The target was a DUF1697 domain-containing protein.

Target sequence: MSTWIVFLRAVNVGARTYPMAELRDLLTKEGYGDVETHIQTGNVRLTSPMRSRAKVEGALEALFEADRRFPVVTMAFTPRELTQVAHDATGLAEASPAAYGQYVSLLKSAPSAAERERVEALSREGERILVRNRAVHFQFDVPYHAAKISNAAIEKVLGPATNRNVKVIHALAEKWG

Starting binder sequence: MKKTLKELAKEYGFDNPEDFVAKMYSMMGYKVPKDVIEYAKKHSEDFKEFVKANKDKKIFKDVFGLLFGDYL

The two are predicted to dock like this:
């Protein structure tokens, strides 16, 4: 049995409703073990005999779309990978403190060198963008509501990504890492 | 809802409720309107008043439907 930390993209906004109790029940009924969610943005811990990230993501995406009738892009991380994301976020904060916050976009695959260069070039005064493995880190020296760069900007280069406040990443790494 | 906007924002990692609100708009691909920002600051301790002030604004319900559905 392998533990997976699973991130659902863009649920519980607009018409894309997925109540966390219904999500937990569906996963349990499907045979996933140790199902737990954290807040409403689709952060899930589960166990499965599947050892392939791509198979876990594909199976969950098929299950969710059959249940909700809309696609739910899903990113799966091992506890070790989640701990690495949190560790990288800490290192970036120590190297260059972000007065107005830090955010992480989680990816299905690591960007190519060319993609990383293009994404990091989106950085602007007060808004730093840094790629580490399967994560894009945002550091802000302006309040988020005044920032011009968002998850949507990096998705134009990389394809689907799902964004979280770094404090959520740290909380998840502590409880599920 | 039992939580204030300020408390909900904190749960999602935001010290400032207006940044949490801006993030919710951004998830839908929208820039948060300035007056919604001001209402988030003004009504951070009063969920119903924040919703009342904004419920008729374009896209507000689309952005906040799940979190504020009981008040819309």
């Amino acid at each position: 049995m392998s533990t997976w930390i699973v991130f659902l993209r863009a649920v519980n906004v607009g018409a894309r409703t997925y109540p966390m109790a219904e999500l937990r029940d569906l996963l349990t009924k499907e045979g996933y073990g140790d199902v737990e969610t954290h807040i409403q943005t689709g952060n899930v811990r589960l166990t499965s005999p599947m050892r392939s990230r791509a198979k876990v993501e594909g199976a969950l995406e098929a299950l969710f779309e059959a249940d909700r009738r809309f696609p739910v892009v899903t990113m799966a991380f091992t506890p070790r990978e989640l701990t690495q994301v949190a560790h990288d976020a800490t290192g970036l904060a120590e190297a260059s403190p972000a007065a107005y916050g830090q955010y992480v976009s989680l990816l299905k695959s690591a960007p190519s060198a060319a993609e990383r260069e293009r994404v990091e070039a989106l950085s602007r005064e007060g808004e730093r963008i840094l790629v580490r493995n399967r994560a894009v880190h945002f550091q802000f020296d302006v309040p988020y509501h005044a920032a011009k760069i968002s998850n949507a900007a990096i998705e134009k280069v990389l394809g689907p990504a799902t964004n979280r406040n770094v404090k959520v990443i740290h909380a998840l790494a502590e409880k599920w890492g | 809802m039992k939580k204030t906007l300020k408390e909900l924002a904190k749960e999602y990692g935001f010290d400032n409720p207006e940044d949490f609100v801006a993030k919710m708009y951004s998830m839908m691909g929208y820039k948060v309107p300035k007056d919604v920002i001001e209402y988030a600051k003004k009504h951070s301790e009063d969920f119903k008043e924040f919703v009342k002030a904004n419920k008729d604004k374009k896209i507000f319900k689309d952005v906040f439907g799940l979190l504020f559905g009981d008040y819309l």

All the structures and binding outcomes described here were predicted by computation, not measured.

The first variant combined Glu18Ser and Ala22Val, and it was a far poorer predicted binder than the starting design, the initial template. Both positions lay in the binder's helix 2, where Glu18 had brushed target His145 and Ala22 had rested against it. The variant could not be placed reliably on the target. Valine may have crowded the histidine, but its effect could not be separated from the loss of the glutamate.

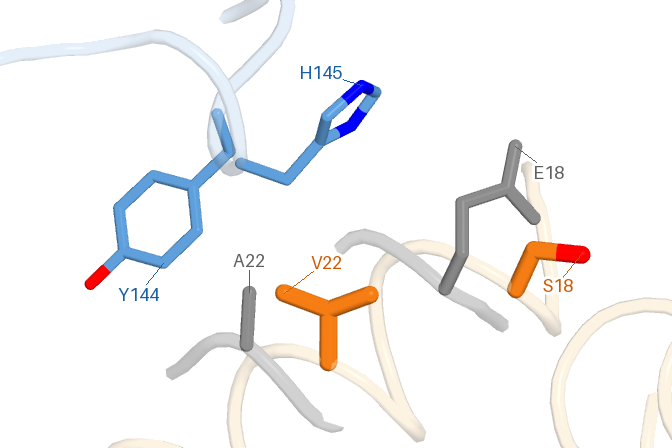
Glu18Ser and Ala22Val beside target Tyr144 and His145, with old side chains in gray, new ones in orange and target residues in blue. Here and below, any dashes link polar atoms that lie close in one sampled model; the description keeps to bonds found in a majority of the models.

Leu67Phe, in helix 6, was predicted to impair binding severely. The leucine had only grazed target Gln40, yet with phenylalanine there the binder had no convincing position on the target. So slight an original contact did not explain so large a loss.

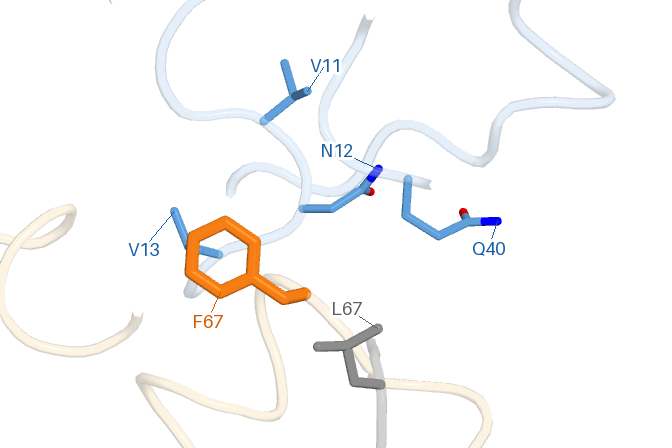
Leu67Phe laid onto the template's pose, near target Val11, Asn12, Val13 and Gln40.

With Glu18Gln and Ala22Glu, predicted affinity was much lower, and no dependable complex emerged. The pair moved a negative charge one turn along helix 2, onto the position that had leaned on target His145. As in the first variant, a larger residue at 22 may have fitted badly, though position 18 had again changed with it.

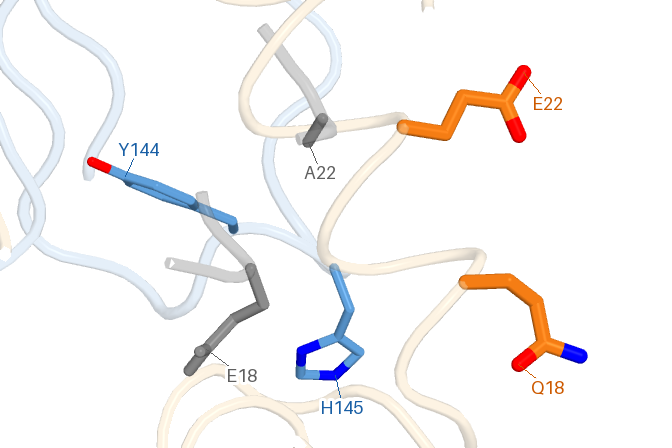
Glu18Gln and Ala22Glu beside target Tyr144 and His145.

Met27Leu, further along helix 2, was predicted to diminish binding sharply. The methionine had lain against target Val13, and the variant's placement was uncertain. Since leucine is also hydrophobic, the loss suggested that the reach and flexibility of an unbranched side chain mattered here.

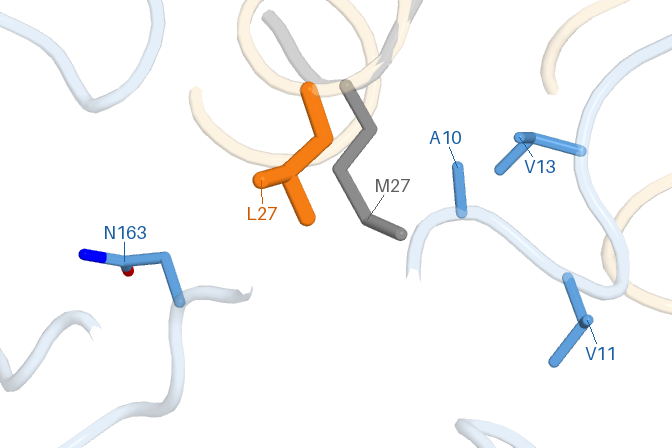
Met27Leu superimposed on the template's pose, with target Ala10, Val11, Val13 and Asn163.

Ser26Asp made a far poorer predicted binder. In the template, this helix 2 serine had formed a hydrogen bond to target Tyr144; the variant had no well-defined binding mode. Aspartate is larger, charged and normally unable to donate a hydrogen bond, any of which might have been unwelcome beside the tyrosine.

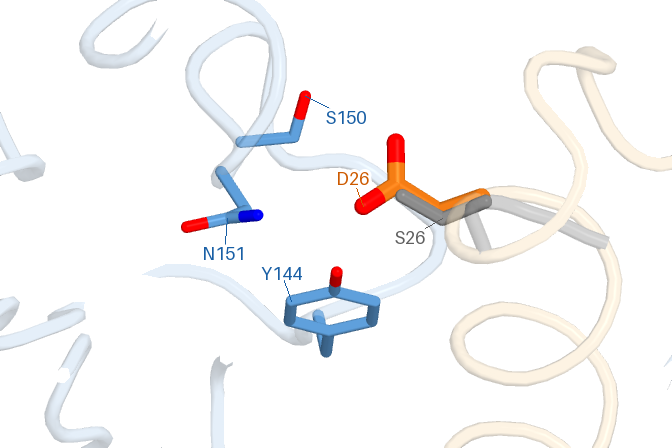
Ser26Asp laid onto the template's pose, near target Tyr144, Ser150 and Asn151.

Met28His lowered predicted affinity greatly. The methionine, also in helix 2, had covered Val13 and Gly14 of a target loop, and no trustworthy arrangement was found once it was replaced. A rigid, polar ring was probably a poor substitute for a pliable nonpolar chain on that surface.

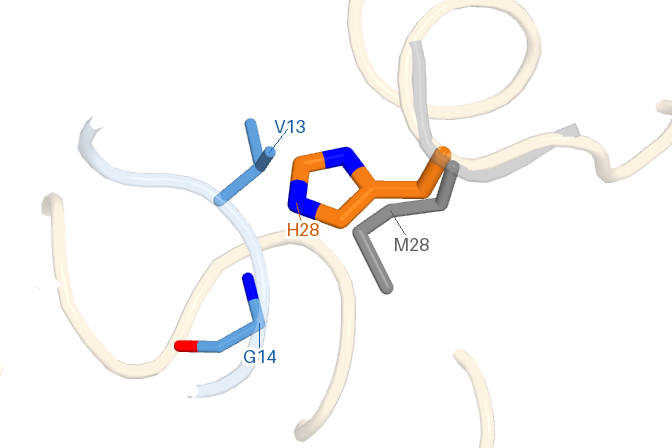
Met28His overlaid on the template's pose, beside target Val13 and Gly14.

Lys23Leu in helix 2 and Ile37Gln in helix 3 were together predicted to impair binding, though less severely than the preceding edits. Lys23 had run along target Tyr144 and Asn163, hydrogen bonding to the latter, while Ile37 had touched target His145. Leucine could not supply that bond, and glutamine made a nonpolar contact site polar. With both changed and the variant's position uncertain, neither could be singled out.

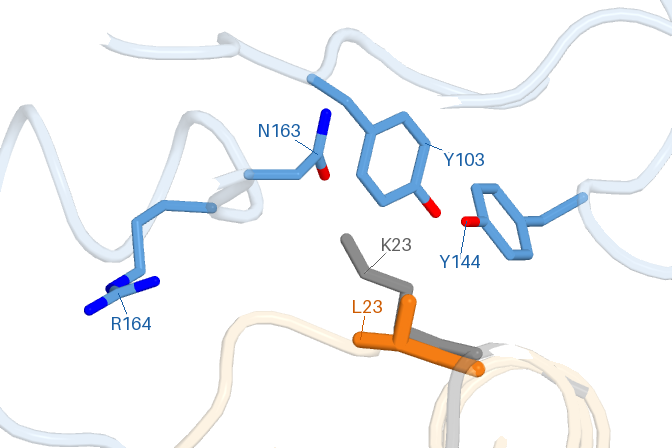
Lys23Leu among target Tyr103, Tyr144, Asn163 and Arg164.

Tyr12Glu, in helix 1, was predicted to boost binding greatly, and this variant became the template. The tyrosine had contacted target Ile39, Gln40 and Thr41, with a hydrogen bond to the Gln40 backbone. Glutamate kept only the contacts with Ile39 and Thr41, but helix 2 gained elsewhere: Lys23 bonded to the backbone of target Asn163, Met24 met target Val13, and Met27 reached target Ala10. Removing the bulky ring may have let the binder settle more favorably as a whole.

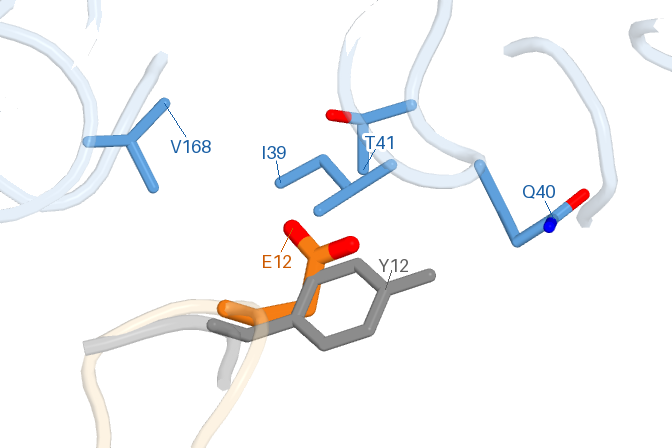
Tyr12Glu beside target Ile39, Gln40, Thr41 and Val168.

On this template, Gly13Gln and Val32Phe, both in binder loops, gave much lower predicted affinity. Gln13 retained the backbone hydrogen bond to target Asn165, added one to target His38, and lay against target Lys167 and Val168. Phe32 engaged target Tyr144 and His145, where valine had scarcely reached the histidine. Binder Glu12 traded its contact with target Thr41 for a bond to the backbone of target Gln40. The added contacts did not account for the loss, although the loop may have needed glycine's conformational freedom.

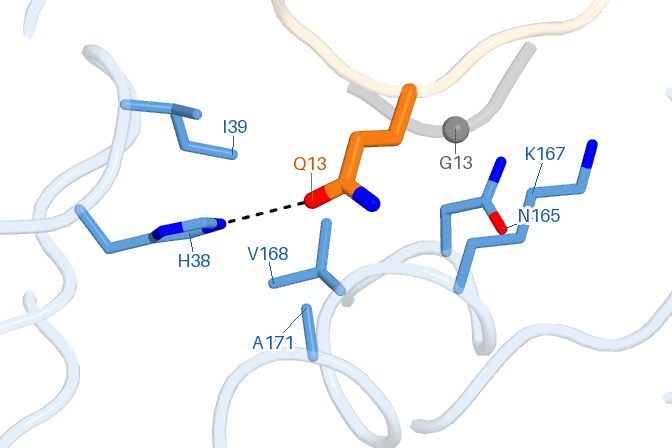
Gly13Gln with target residues including His38, Asn165, Lys167 and Val168.

The variant carrying Asp15Gln and Ile37Met was a much poorer predicted binder. Asp15, in the loop after helix 1, had formed a salt bridge with target Lys167, which the neutral glutamine hardly touched. Met37 sat against target His145 as isoleucine had. The lost charge pair was the likelier cause, though it was not tested alone, and hydrogen bonds gained elsewhere, including one from binder Ser26 to target Tyr144, did not compensate.

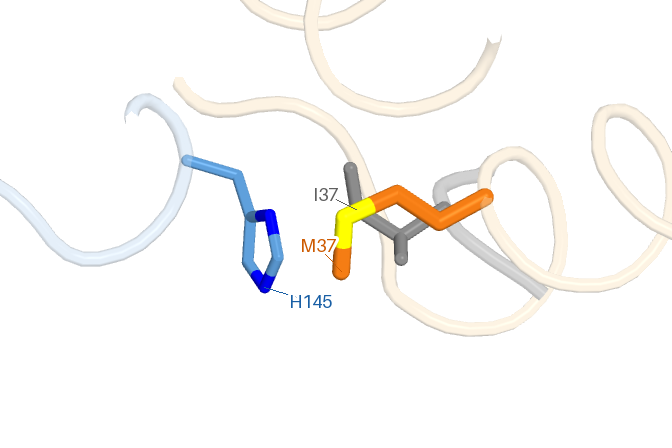
Ile37Met beside target His145.

Leu66Lys and Asp70Lys, both in helix 6, were predicted to improve binding and were carried forward. Leu66 had rested on target Asn12 and Thr17, whereas Lys66 lay against target Ala15; position 70 made no lasting contact before or after. Farther away, binder Phe14 gained contacts with target Tyr144 and Asn165, and binder Asn16 hydrogen bonded to target Tyr100. The benefit could have come from this adjusted fit or from the more positive helix, and could not be assigned to either lysine alone.

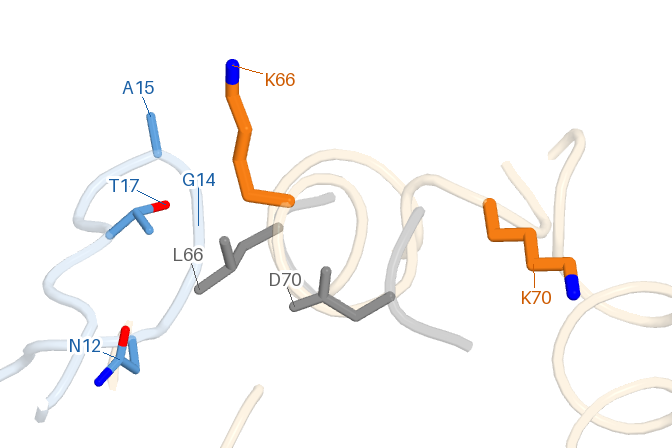
Leu66Lys and Asp70Lys with target Asn12, Gly14, Ala15 and Thr17.

Lys66Glu left predicted affinity essentially unchanged, so the template kept its lysine. Glutamate touched target Ala15 just as lysine had. Tolerance of a full charge reversal argued that a positive charge at 66 had not been the source of the previous gain.

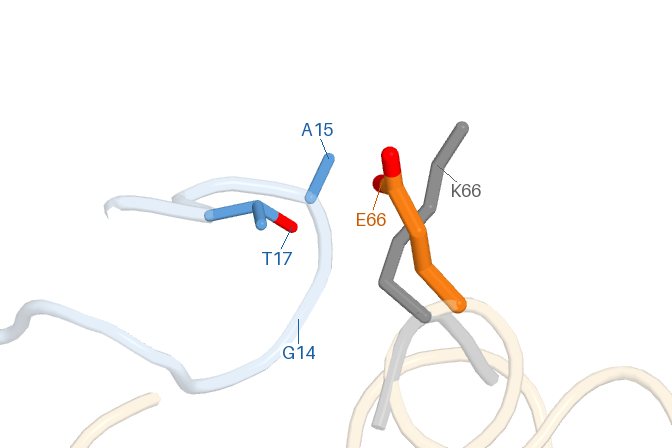
Lys66Glu near target Gly14, Ala15 and Thr17.

Lys23Phe with Leu67Phe gave about as good a predicted binder as the template, and neither edit was kept. Phe23 preserved the packing against target Tyr144 and Asn163 without lysine's hydrogen bond, while Phe67 gave up leucine's contact with target Asn12. Binder Met27 and Met28 also lost touch with target Ala10 and Gly14, respectively. Packing may have mattered more than charge at 23, unless the edits offset each other. Leu67Phe had been very damaging in the starting design, so its effect apparently depended on the surrounding sequence.

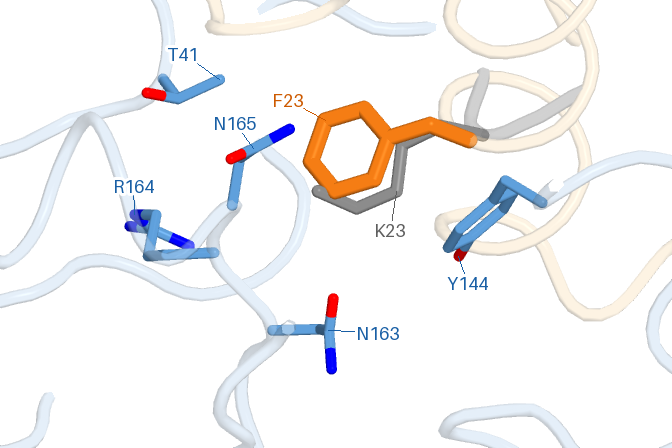
Lys23Phe among target Thr41, Tyr144, Asn163, Arg164 and Asn165.

Gly13Tyr and Asp19Tyr were predicted to diminish binding drastically, and left the binder without a reliable docking position. Asp19, in helix 2, had nestled against target Pro143 and Tyr144, hydrogen bonding to the target's Tyr100 and His145 side chains and to its backbone at Tyr144 and His145. Tyrosine was unlikely to reproduce what a compact carboxylate did there. The other new ring replaced the glycine bonded to target Asn165, so either edit could have been responsible.

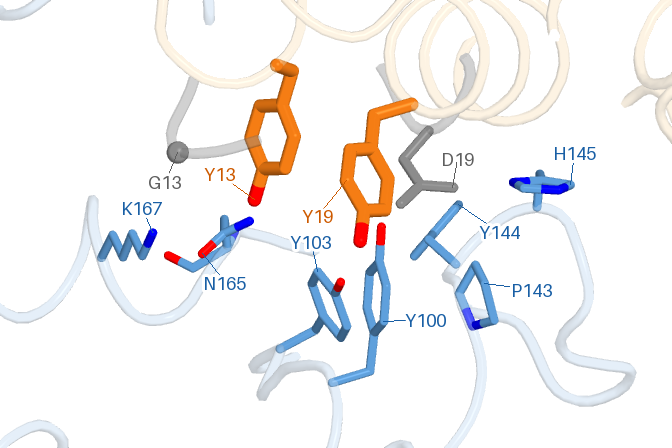
Gly13Tyr and Asp19Tyr laid onto the template's pose, with target residues including Tyr100, Tyr144, His145 and Asn165.

Predicted affinity was far lower with Asp15Arg and Met27Arg, and the complex could not be modelled with confidence. The first edit put a positive charge where aspartate had paired with target Lys167. The second put one where methionine had covered the nonpolar target residues Ala10 and Val13. Charge repulsion and the cost of burying a charge were both plausible causes, consistent with the earlier losses involving these positions.

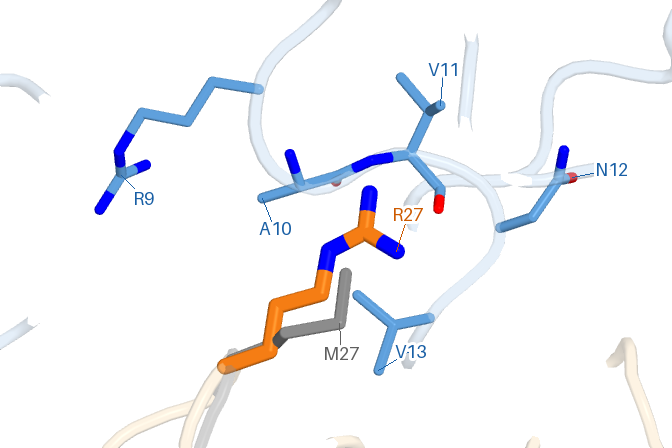
Met27Arg superimposed on the template's pose, beside target Arg9 through Val13.

Gly13Glu together with Ile37Pro produced a far poorer predicted binder. Glu13 kept the backbone bond to target Asn165 and touched target Val168, and Pro37 still met target His145. The neighbors of position 13 shifted, however: Glu12 moved from target Thr41 to Gln40, and Phe14 lost target Tyr144 and Asn165. Glu12 had behaved similarly in the Gly13Gln variant, which suggested that a side chain at 13 disturbed this loop, although proline could also have destabilized helix 3.

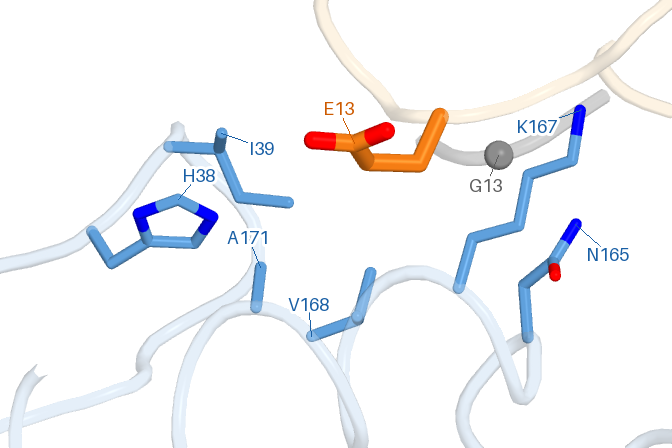
Gly13Glu with target residues including Ile39, Asn165, Lys167 and Val168.

With Phe20Tyr and Leu67Ser, predicted affinity was higher, and both edits entered the template. Leu67 had simply leaned on target Asn12. Ser67 fitted against target Asn12 and Val13, made a backbone-to-backbone hydrogen bond with target Gly14, and formed further bonds to the backbone of Gly14 and to both backbone and side chain of target Thr17. Binder Lys70 also gained a bond to target Gln40. Position 20, in helix 2, had no persistent target contact with either ring. A small hydroxyl side chain satisfying the loop's polar groups was thus the more likely source of the gain, though a contribution from Tyr20 was not excluded.

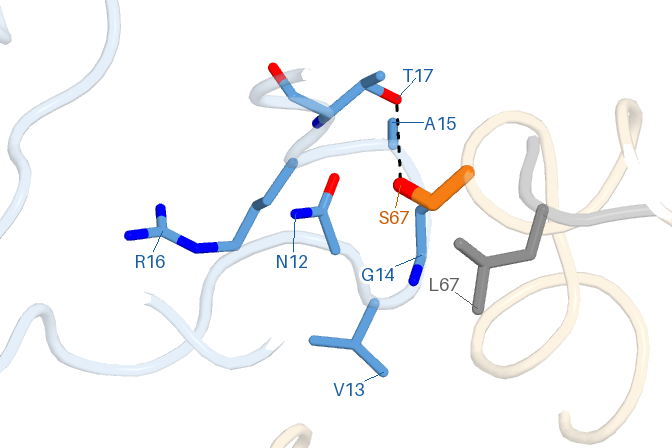
Leu67Ser beside the target segment from Asn12 to Thr17.

Gly13Asp paired with Asp19Ile was predicted to impair binding heavily, and no credible bound arrangement remained. Isoleucine's side chain could make none of Asp19's hydrogen bonds to target Tyr144 and His145, and the glycine that bonded to target Asn165 had again acquired a side chain. Either change might have been enough.

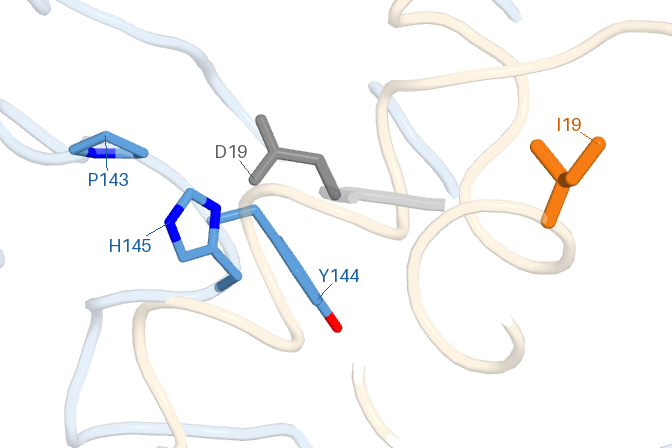
Asp19Ile overlaid on the template's pose, near target Pro143, Tyr144 and His145.

The best design overall carried Tyr12Glu, Phe20Tyr, Leu66Lys, Leu67Ser and Asp70Lys, and was a far better predicted binder than the starting design, with a confidently modelled interface.

Final binder sequence: MKKTLKELAKEEGFDNPEDYVAKMYSMMGYKVPKDVIEYAKKHSEDFKEFVKANKDKKIFKDVFGKSFGKYL

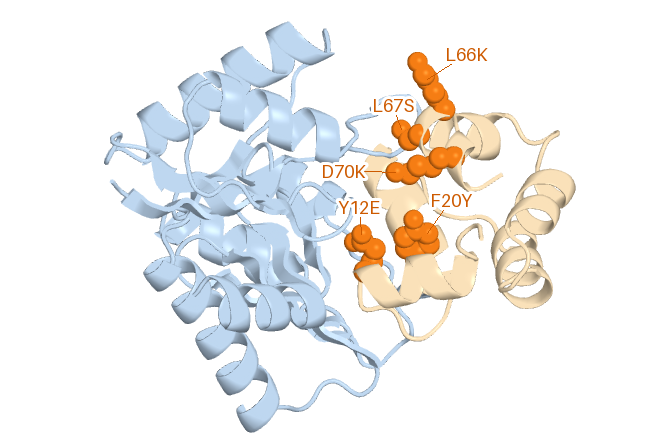
The whole final complex, with the target in pale blue, the binder in pale orange and the side chains that differ from the start as orange spheres.

Taken together, the predictions favored a binder whose helix 2 matched two different target surfaces. At target Tyr144 and His145, they favored a hydrogen-bonding aspartate at binder position 19, a small alanine at 22, a side chain large enough to pack at 23, and serine over aspartate at 26, with Ile37 alongside. At target Ala10, Val13 and Gly14, they favored flexible nonpolar chains, particularly binder Met27 and Met28. In the binder's loop after helix 1, the preferred arrangement was Gly13 bonded to target Asn165, Phe14 against target Tyr103 and Tyr144, and Asp15 paired with target Lys167. The gains came with glutamate in place of tyrosine at binder position 12 and with polar residues in helix 6, where Ser67 bonded to target Gly14 and Thr17 and either charge served at 66.

The predictions disfavored replacing either of those methionines, adding a side chain at binder position 13, removing the acids at 15 or 19, or enlarging 22, although the evidence for 13, 15, 19 and 22 came only from paired edits. They also gave no reason to add bulk merely to touch more of the target, since the largest predicted gain came from a smaller residue that itself touched less.